# Mutating a nanobody against an Acetobacteraceae FMN-binding protein

The surface this nanobody covers is a patchwork of charged and nonpolar side chains, drawn from helices, strands and loops. It belongs to an Acetobacteraceae protein containing a pyridoxamine 5'-phosphate oxidase Alr4036 family FMN-binding domain. All structures and binding effects here are computed, not measured.

Target sequence: MQTSALEFIEAGLVALERSVRDHDGELRNIQLATLSPDLHPGLRTLVLRSFERSPPCAEMHSDTRADKVRDIAQAGQVTLLAWSGAEHLQLRLEGTARLHCDDEIARRRWDTLSPNARNTYGHVAIPGTPIADPDEQAHLPPDEQFRQFTVILVSLATIDVLRLGPGGQQTRASGRFTASGITAAWISP

Starting nanobody: QVQLQESGGGSVQPGGSLTLSCAASGYTYSLTAMGWFRQAPGKENEGVAAILLFNDRATYADSVKGRFTISRDNAKDTVYLRMNSLKPEDTAIYYCASGRIYSIYPEYYQYWGQGTQVTVSS

The predicted pose of the binder on its target:
Amino acid sequence: MQTSALEFIEAGLVALERSVRDHDGELRNIQLATLSPDLHPGLRTLVLRSFERSPPCAEMHSDTRADKVRDIAQAGQVTLLAWSGAEHLQLRLEGTARLHCDDEIARRRWDTLSPNARNTYGHVAIPGTPIADPDEQAHLPPDEQFRQFTVILVSLATIDVLRLGPGGQQTRASGRFTASGITAAWISP
Amino acid sequence: QVQLQESGGGSVQPGGSLTLSCAASGYTYSLTAMGWFRQAPGKENEGVAAILLFNDRATYADSVKGRFTISRDNAKDTVYLRMNSLKPEDTAIYYCASGRIYSIYPEYYQYWGQGTQVTVSS
Repeated sequence: MQTSALEFIEAGLVALERSVRDHDGELRNIQLATLSPDLHPGLRTLVLRSFERSPPCAEMHSDTRADKVRDIAQAGQVTLLAWSGAEHLQLRLEGTARLHCDDEIARRRWDTLSPNARNTYGHVAIPGTPIADPDEQAHLPPDEQFRQFTVILVSLATIDVLRLGPGGQQTRASGRFTASGITAAWISP
Repeated sequence: QVQLQESGGGSVQPGGSLTLSCAASGYTYSLTAMGWFRQAPGKENEGVAAILLFNDRATYADSVKGRFTISRDNAKDTVYLRMNSLKPEDTAIYYCASGRIYSIYPEYYQYWGQGTQVTVSS
């Protein structure tokens, strides 16, 4: 009543922005949903590395060899979900993902990483495959390590904000990103 | 089972051009990269070019940079090596390979074709 649907959506975006900026907010630990080529859903947690509003874009990083990268390469439509227990807030965002590997965008992000962070992309062993010893892993040559680093950029189309209130109250709105801003509406929880 | 079939080899005079093809069949969804490798008589197998399958980014050995182009046809799971300005030192058996590591180094490739001969007569 006191808040419009647009103001409610904007509050959710502000919470997301603050979580990314402060590096310790719950909403920056997002769940990324992807679809495999054989139509199985994939889901995993990623760190949201940056979030921009104009144009609306989310950035994540991945090993090039990971299933999520192959999924996105075949079908770029993705869903992001974030939950904050502290704020009783769920954000769901939908958009189209693009991949950057061995290009200028990937290089700029790679150049900001510490050597230890770069080494996480430098293992010979492919993510998700068996290894004999987690402390004894062979590394690729440095020029090959960069090729295993992929930046995921998601152009966001929609946002759905749900807040849980006292007494079981639920408040929910949907927003659509447009060229001129956000169109928002209250929706049934 | 991934299977690779090269074609397009042959003989050509120095300065000429040739295009190799590599058709992949079997379980190709899990592959990250394909590459071309070559072995001249008495020499080690060396990388020529590699392509990252999800975005067609390519890397090349210094010896072929500017003369060779790797490309692919997504619809056919086929990778090409277009070779221009061929030199006698390009004479070798050329192998197509695929794997899950995007690299110019042959030891990181899991599946290999039988090879096709390229001869550049002096």

Numbering is sequential along each chain, with no antibody scheme. Each candidate mutates the reference, meaning the best binder so far, and is compared with it.

## D to N at position 56, I to P at 101

The binder's D56, in CDR2, has no steady contact. Its I101, in CDR3, only grazes target R65, V124, I126, L140 and Q148. The pair is expected to raise affinity, so this candidate becomes the reference.

N56 still holds nothing steadily, while P101 settles against target R65 and I126. Binder Y27 gains packing and a hydrogen bond with target D38, and binder Y29 reaches target Q74, though binder R57 leaves target D103. Proline may steady the loop, but its effect cannot be separated from that of N56.

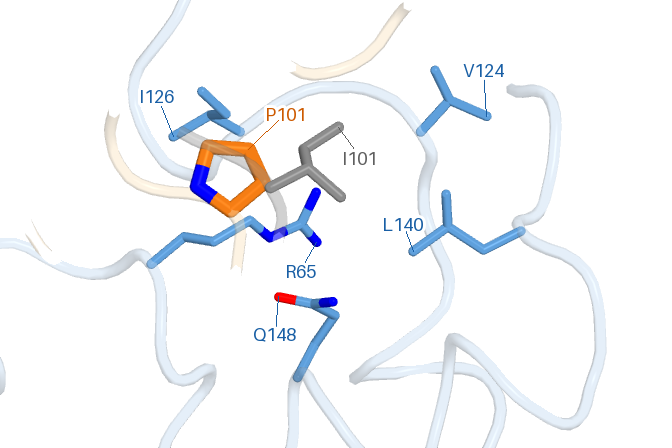
I to P at position 101 near R65, V124, I126, L140 and Q148, with the old side chain gray, the new one orange and target residues blue. Only one of the repeated predictions is pictured each time, with dashes for its possible hydrogen bonds; the text goes by what most predictions agree on, which may be fewer bonds.

## R to K at position 100, Y to K at 105

In CDR3, R100 packs against target R65, hydrogen bonds to its backbone and forms a salt bridge with D67, close to the like-charged R70. Binder Y105 rests on target P141 and E144. With two lysines, the binder likely ranks below the reference.

K100 keeps the R65 and D67 interactions and adds target I126, but K105 hardly reaches E144. Binder Y108 trades target V124 for E144, binder T59 loses its hydrogen bond to target R147, and binder Y27 stops packing against target D38. Losing the ring's packing without gaining a salt bridge is a plausible cost.

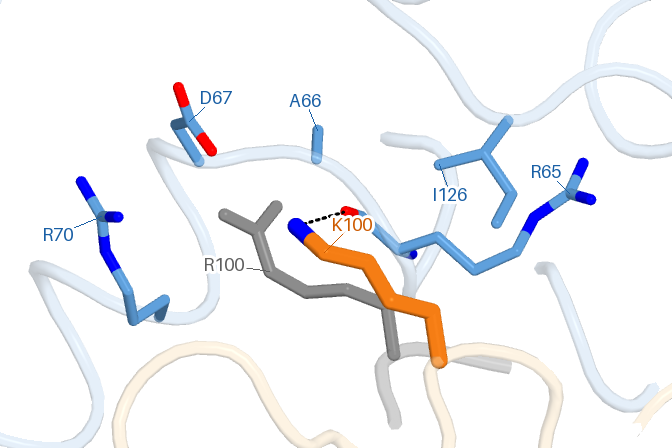
R to K at position 100 beside target R65, D67, R70 and I126.

## L to F at position 52, P to N at 101

L52 in CDR2 touches target C101, while the binder's P101 lies against target R65 and I126. Predicted binding is badly impaired. The model cannot place this candidate reliably, so there are no new contacts to read. Phenylalanine may crowd the site, or asparagine may loosen CDR3.

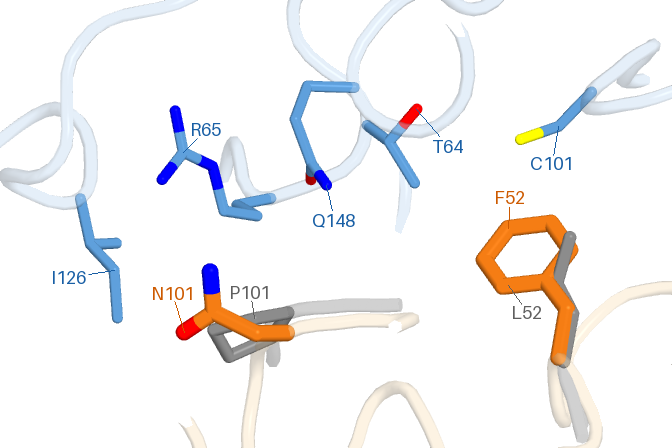
L to F at position 52 and P to N at 101, near target R65, C101 and I126.

## Y to H at position 102, S to Y at 103

The binder's Y102 in CDR3 hydrogen bonds to target D102, packs against D102 and R147, and bonds through its backbone to Q148. Neighboring S103 hydrogen bonds to target E144. In the modelling, these mutations appear to compromise binding severely, leaving no dependable arrangement. Histidine may fall short of D102, and tyrosine may be too large for serine's place.

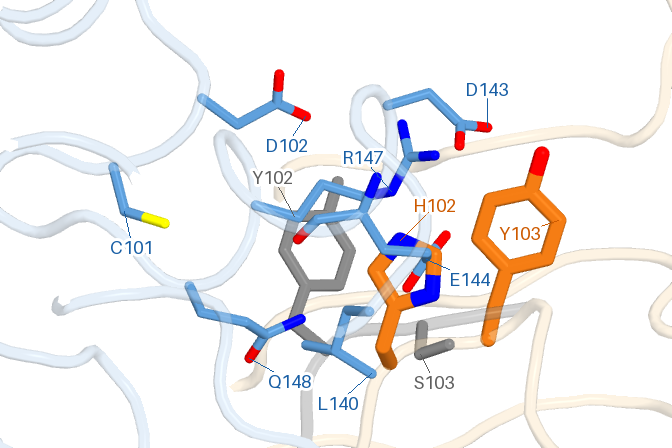
Y to H at position 102 and S to Y at 103, overlaid on the reference pose near target D102, E144, R147 and Q148.

## S to G at position 30, Y to P at 102

S30 in CDR1 just brushes target R70, whereas binder Y102 engages target D102, R147 and Q148. This pair is expected to lower affinity sharply, and the complex is too uncertain to inspect. Proline is the likelier cause, since it removes the aromatic ring, the hydroxyl and the backbone NH together.

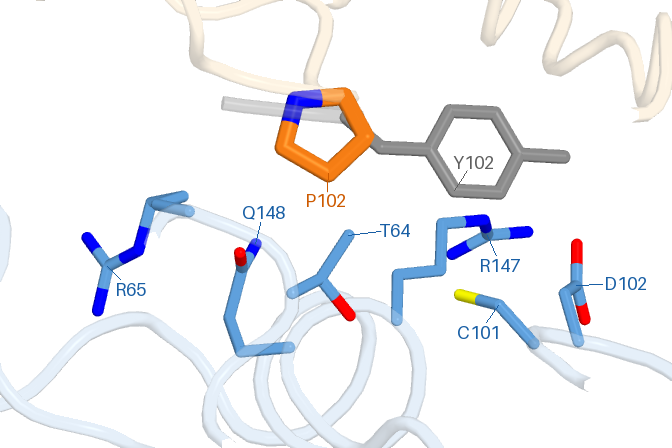
Y to P at position 102 beside target D102, R147 and Q148.

## L to I at position 52, Y to P at 102

Here the binder's L52, which touches target C101, changes along with Y102, the partner of target D102, R147 and Q148. The candidate likely ranks far below the reference, with no trustworthy placement. The shared proline adds to the suspicion about position 102, and leaves isoleucine's own effect unknown.

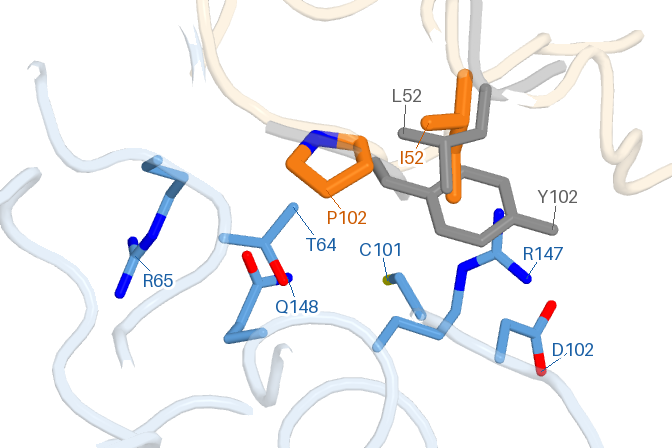
Y to P at position 102 and L to I at 52, near target C101, D102, R147 and Q148.

## R to I at position 57, S to E at 103

R57 in CDR2 packs against target D102 and hydrogen bonds to its backbone. Binder S103 bonds to target E144. Computed binding is heavily impaired, and the docking is unresolved. Isoleucine's side chain cannot hydrogen bond, and glutamate would likely repel E144.

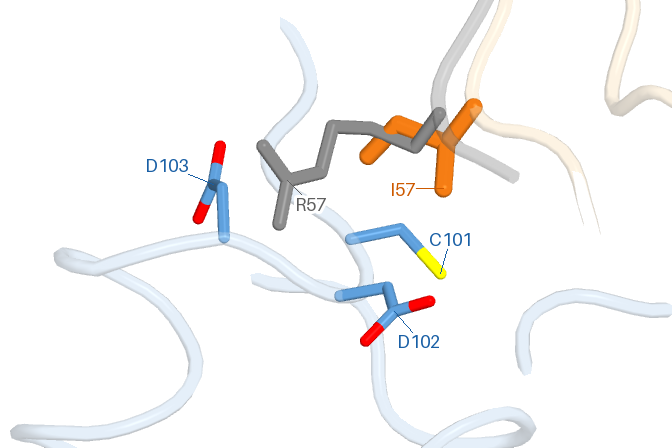
R to I at position 57 beside target C101, D102 and D103.

## P to R at position 101, Y to M at 105

The binder's P101 contacts target R65 and I126, and its Y105 contacts target P141 and E144. These mutations appear to weaken predicted binding greatly, and no convincing complex emerges. Arginine may be repelled by R65, while methionine offers neither a flat ring nor a charge for E144.

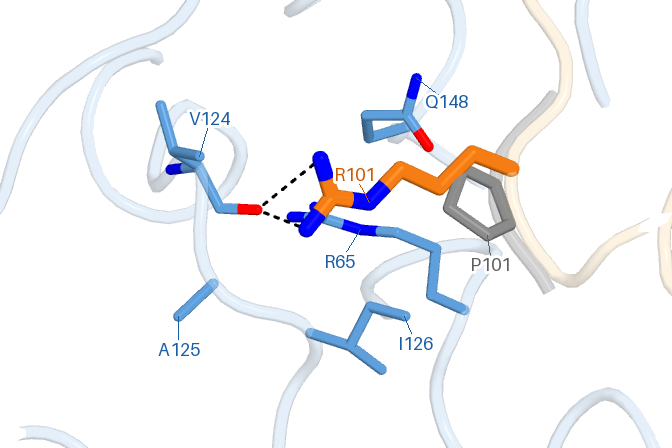
P to R at position 101 near target R65, V124, I126 and Q148.

## T to E at position 59, R to Y at 100

T59 in CDR2 packs against and hydrogen bonds to target R147. Binder R100 holds the target's R65 backbone and D67. Affinity is expected to fall steeply, with the binder's position left in doubt. Glutamate could in principle pair with R147, but tyrosine gives up the D67 salt bridge, which may matter more.

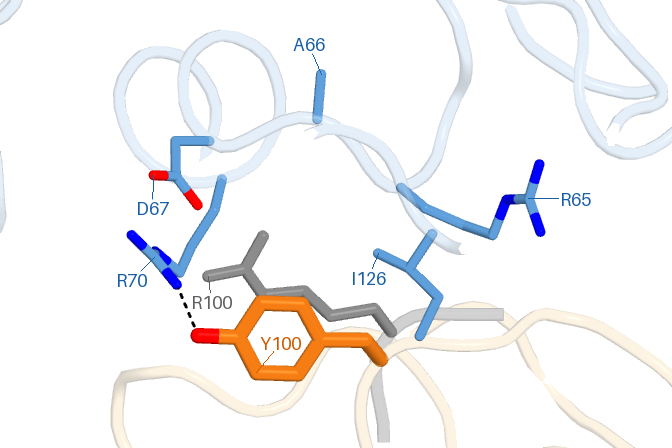
R to Y at position 100 beside target R65, D67 and R70.

## F to R at position 54, S to V at 103

F54 in CDR2 sits on a nonpolar target patch of V69, A73, L99 and C101. Binder S103 offers its hydroxyl to target E144. This candidate likely ranks well below the reference, and its binding mode is unclear. Both swaps look mismatched, putting a charge on the nonpolar patch and a nonpolar group beside glutamate.

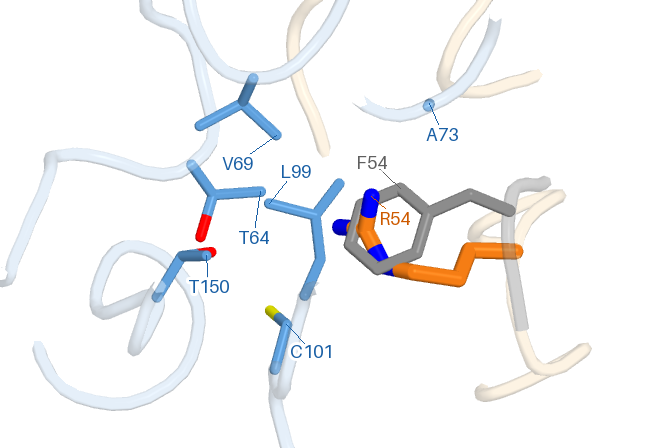
F to R at position 54 among target V69, A73, L99 and C101.

## Y to E at position 102, I to K at 104

Binder Y102 bonds to target D102 and Q148 and leans on R147, while I104 in CDR3 only skims target E144. Binding is predicted to be severely impaired, with no reliable structure. Glutamate facing the acidic D102 could outweigh any attraction between lysine and E144.

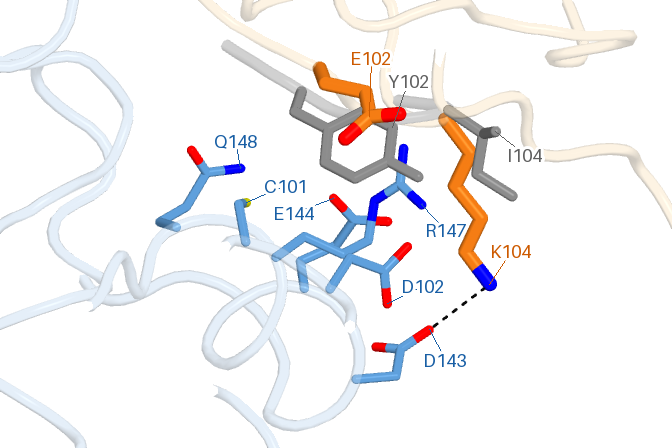
Y to E at position 102 and I to K at 104, near target D102, D143, E144 and R147.

## S to L at position 30, F to L at 54

The binder's S30 lightly touches target R70, and its F54 covers target V69, A73, L99 and C101. In the calculation, the two leucines appear to compromise binding greatly, and the binder finds no clear seat. Leucine may underfill the ring's space at 54 or crowd position 30.

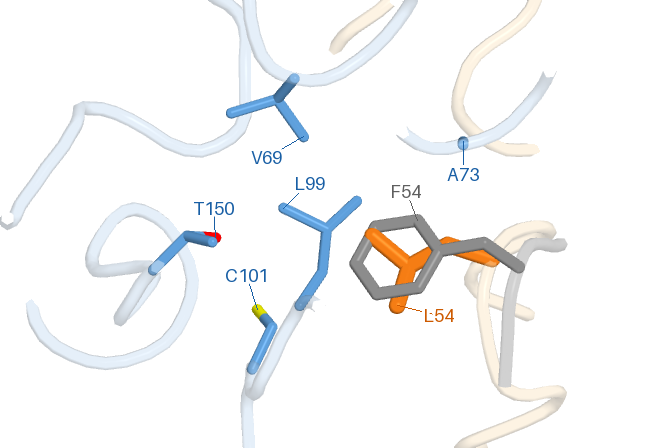
F to L at position 54 near target V69, A73, L99 and C101.

## L to R at position 52, Y to L at 108

Binder L52 meets target C101, and Y108 in CDR3 lies against target V124 and L140. The pair is expected to lower affinity substantially, and the modelled placement cannot be trusted. Arginine may be too long and polar for 52, and leucine may cover less surface than tyrosine.

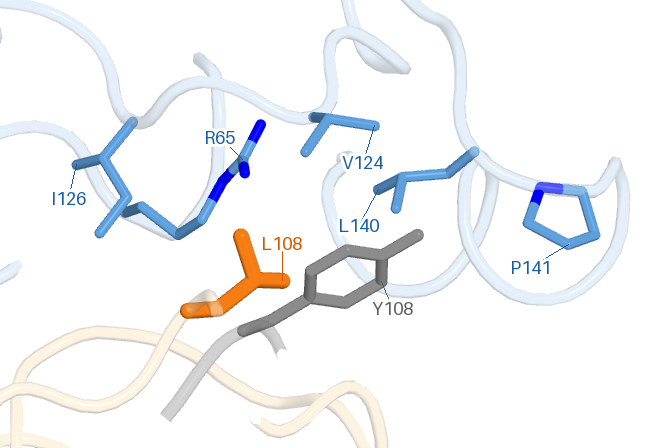
Y to L at position 108 near target V124, I126, L140 and P141.

## F to Y at position 54, Y to W at 105

Binder F54 occupies the nonpolar patch around target L99, and binder Y105 rests on target P141 and E144. With these larger aromatics, the binder likely ranks far below the reference. No dependable contacts are available to explain it, though a buried hydroxyl or an oversized indole could be responsible.

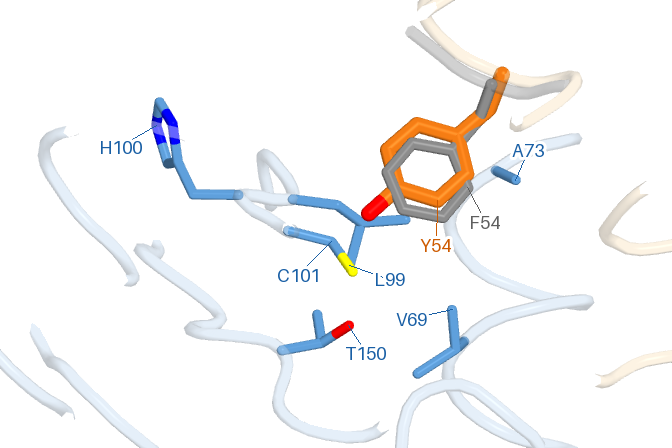
F to Y at position 54 among target V69, A73, L99 and C101.

## Y to F at position 29, F to L at 54

Y29 in CDR1 packs against target P37 and Q74, and binder F54 against target V69, A73, L99 and C101. Modelled binding is strongly impaired, and the pose is indeterminate. Leucine at 54 has now fared poorly with different partners, which suggests the ring matters without clearing F29.

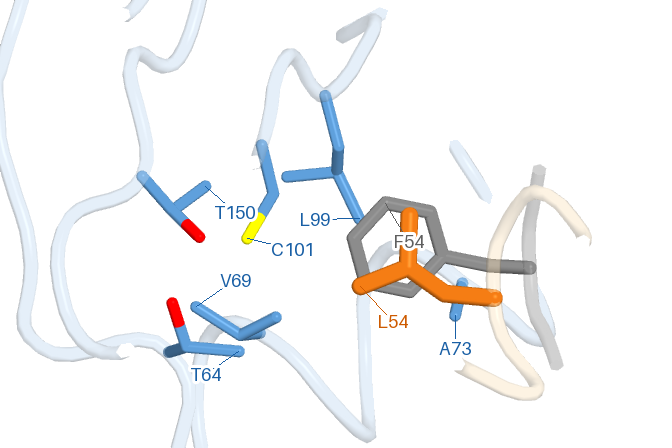
F to L at position 54 beside target T64, V69, A73 and L99.

## R to Y at position 57, I to Y at 104

Binder R57 grips target D102 and its backbone, while binder I104 has little contact with target E144. The tyrosines appear to reduce predicted binding drastically, giving no credible complex. Removing a positive charge beside the target's D102 and D103 may hurt, as may extra bulk at 104.

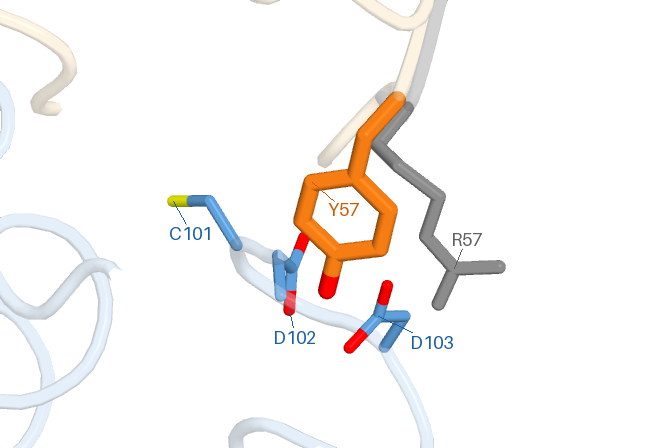
R to Y at position 57, overlaid on the reference pose near target C101, D102 and D103.

## T to N at position 59, Y to R at 105

The binder's T59 hydrogen bonds to and packs against target R147, and its Y105 touches target P141 and E144. These mutations are expected to raise affinity, and the candidate becomes the reference.

N59 keeps only the packing. R105 forms a salt bridge with target E144 and touches L140, although binder S103 loses its E144 bond. Binder Y108 now bonds to the target's V124 backbone, binder T32 reaches target R70, and binder R100 shifts its packing from target R65 to R70. Arginine's reach and broad charged tip may achieve the pairing that lysine missed, though neither was tried alone.

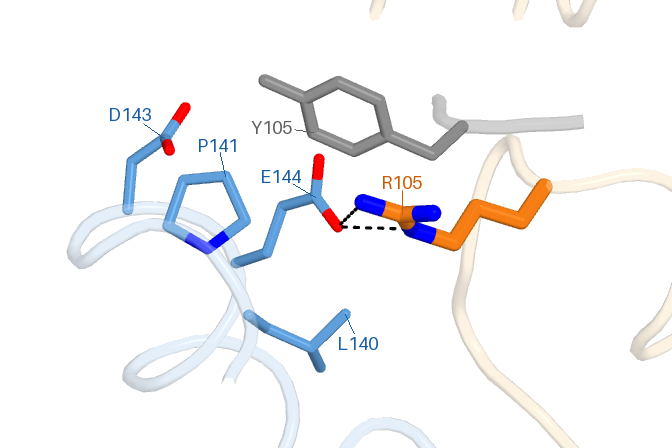
Y to R at position 105 beside target L140, P141, D143 and E144.

## T to M at position 32, P to Q at 101

T32 in CDR1 touches target R70, and binder P101 packs against target R65 and I126. With both mutations, the binder likely ranks above the reference, and they are kept.

M32 extends the packing to target V69. Q101 hydrogen bonds to target R65 and packs against R65 and Q148. Binder R100 moves from the like-charged target R70 toward I126, while binder S103 and R57 regain target E144 and D103, respectively. Binder R105 leaves target L140.

Added nonpolar contact and a new hydrogen bond could both contribute. Proline is evidently not essential, and glutamine may have the reach that asparagine lacks without arginine's charge.

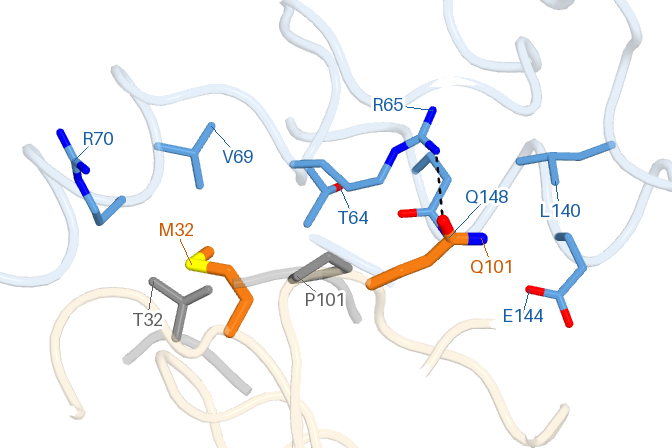
P to Q at position 101 and T to M at 32, near target R65, V69, R70 and Q148.

## The resulting design

That last candidate is the best overall, carrying M32, N56, N59, Q101 and R105. It is predicted to bind far better than the starting nanobody, with moderate confidence in its interface.

Final sequence: QVQLQESGGGSVQPGGSLTLSCAASGYTYSLMAMGWFRQAPGKENEGVAAILLFNNRANYADSVKGRFTISRDNAKDTVYLRMNSLKPEDTAIYYCASGRQYSIRPEYYQYWGQGTQVTVSS

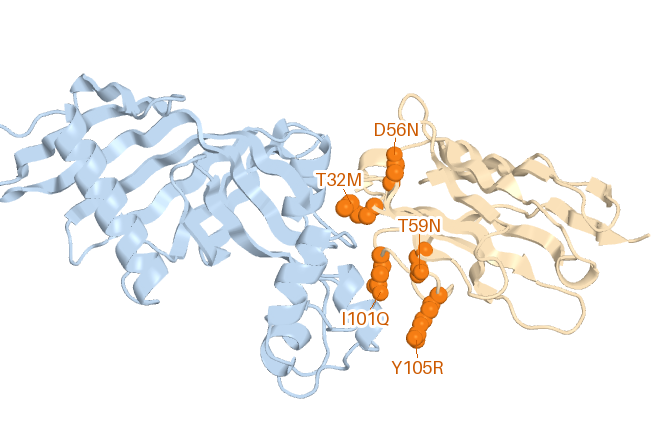
The final complex, with the target pale blue, the binder pale orange and side chains that differ from the start as orange spheres.

## What this target wants from a binder

Because mutations came in pairs, single-position preferences remain inferences. The predictions favor nonpolar side chains on the target's V69, A73, L99 and C101 patch: phenylalanine at binder position 54, flanked by leucine at 52 and methionine at 32.

Around it, they favor arginines facing acidic groups. Binder R57 lies by target D102 and D103, binder R100 pairs with target D67, and binder R105 pairs with both D143 and E144 in the final model.

Binder Y102 supplies a ring and hydrogen bonds across target D102, R147 and Q148. Neutral polar binder residues add further bonds: N55 to the target's C101 backbone, N59 to R147, Q101 to R65 and S103 to E144. At the edges, binder Y27 and Y29 cover target D38, P37 and Q74, and binder Y108 covers target L140 and E144.

The predictions argue against replacing binder L52, F54, R57, Y102 or S103, since every candidate that did so ranks far lower. They also discourage putting like charges face to face, or assuming that a similar side chain, such as lysine for arginine, will do the same job.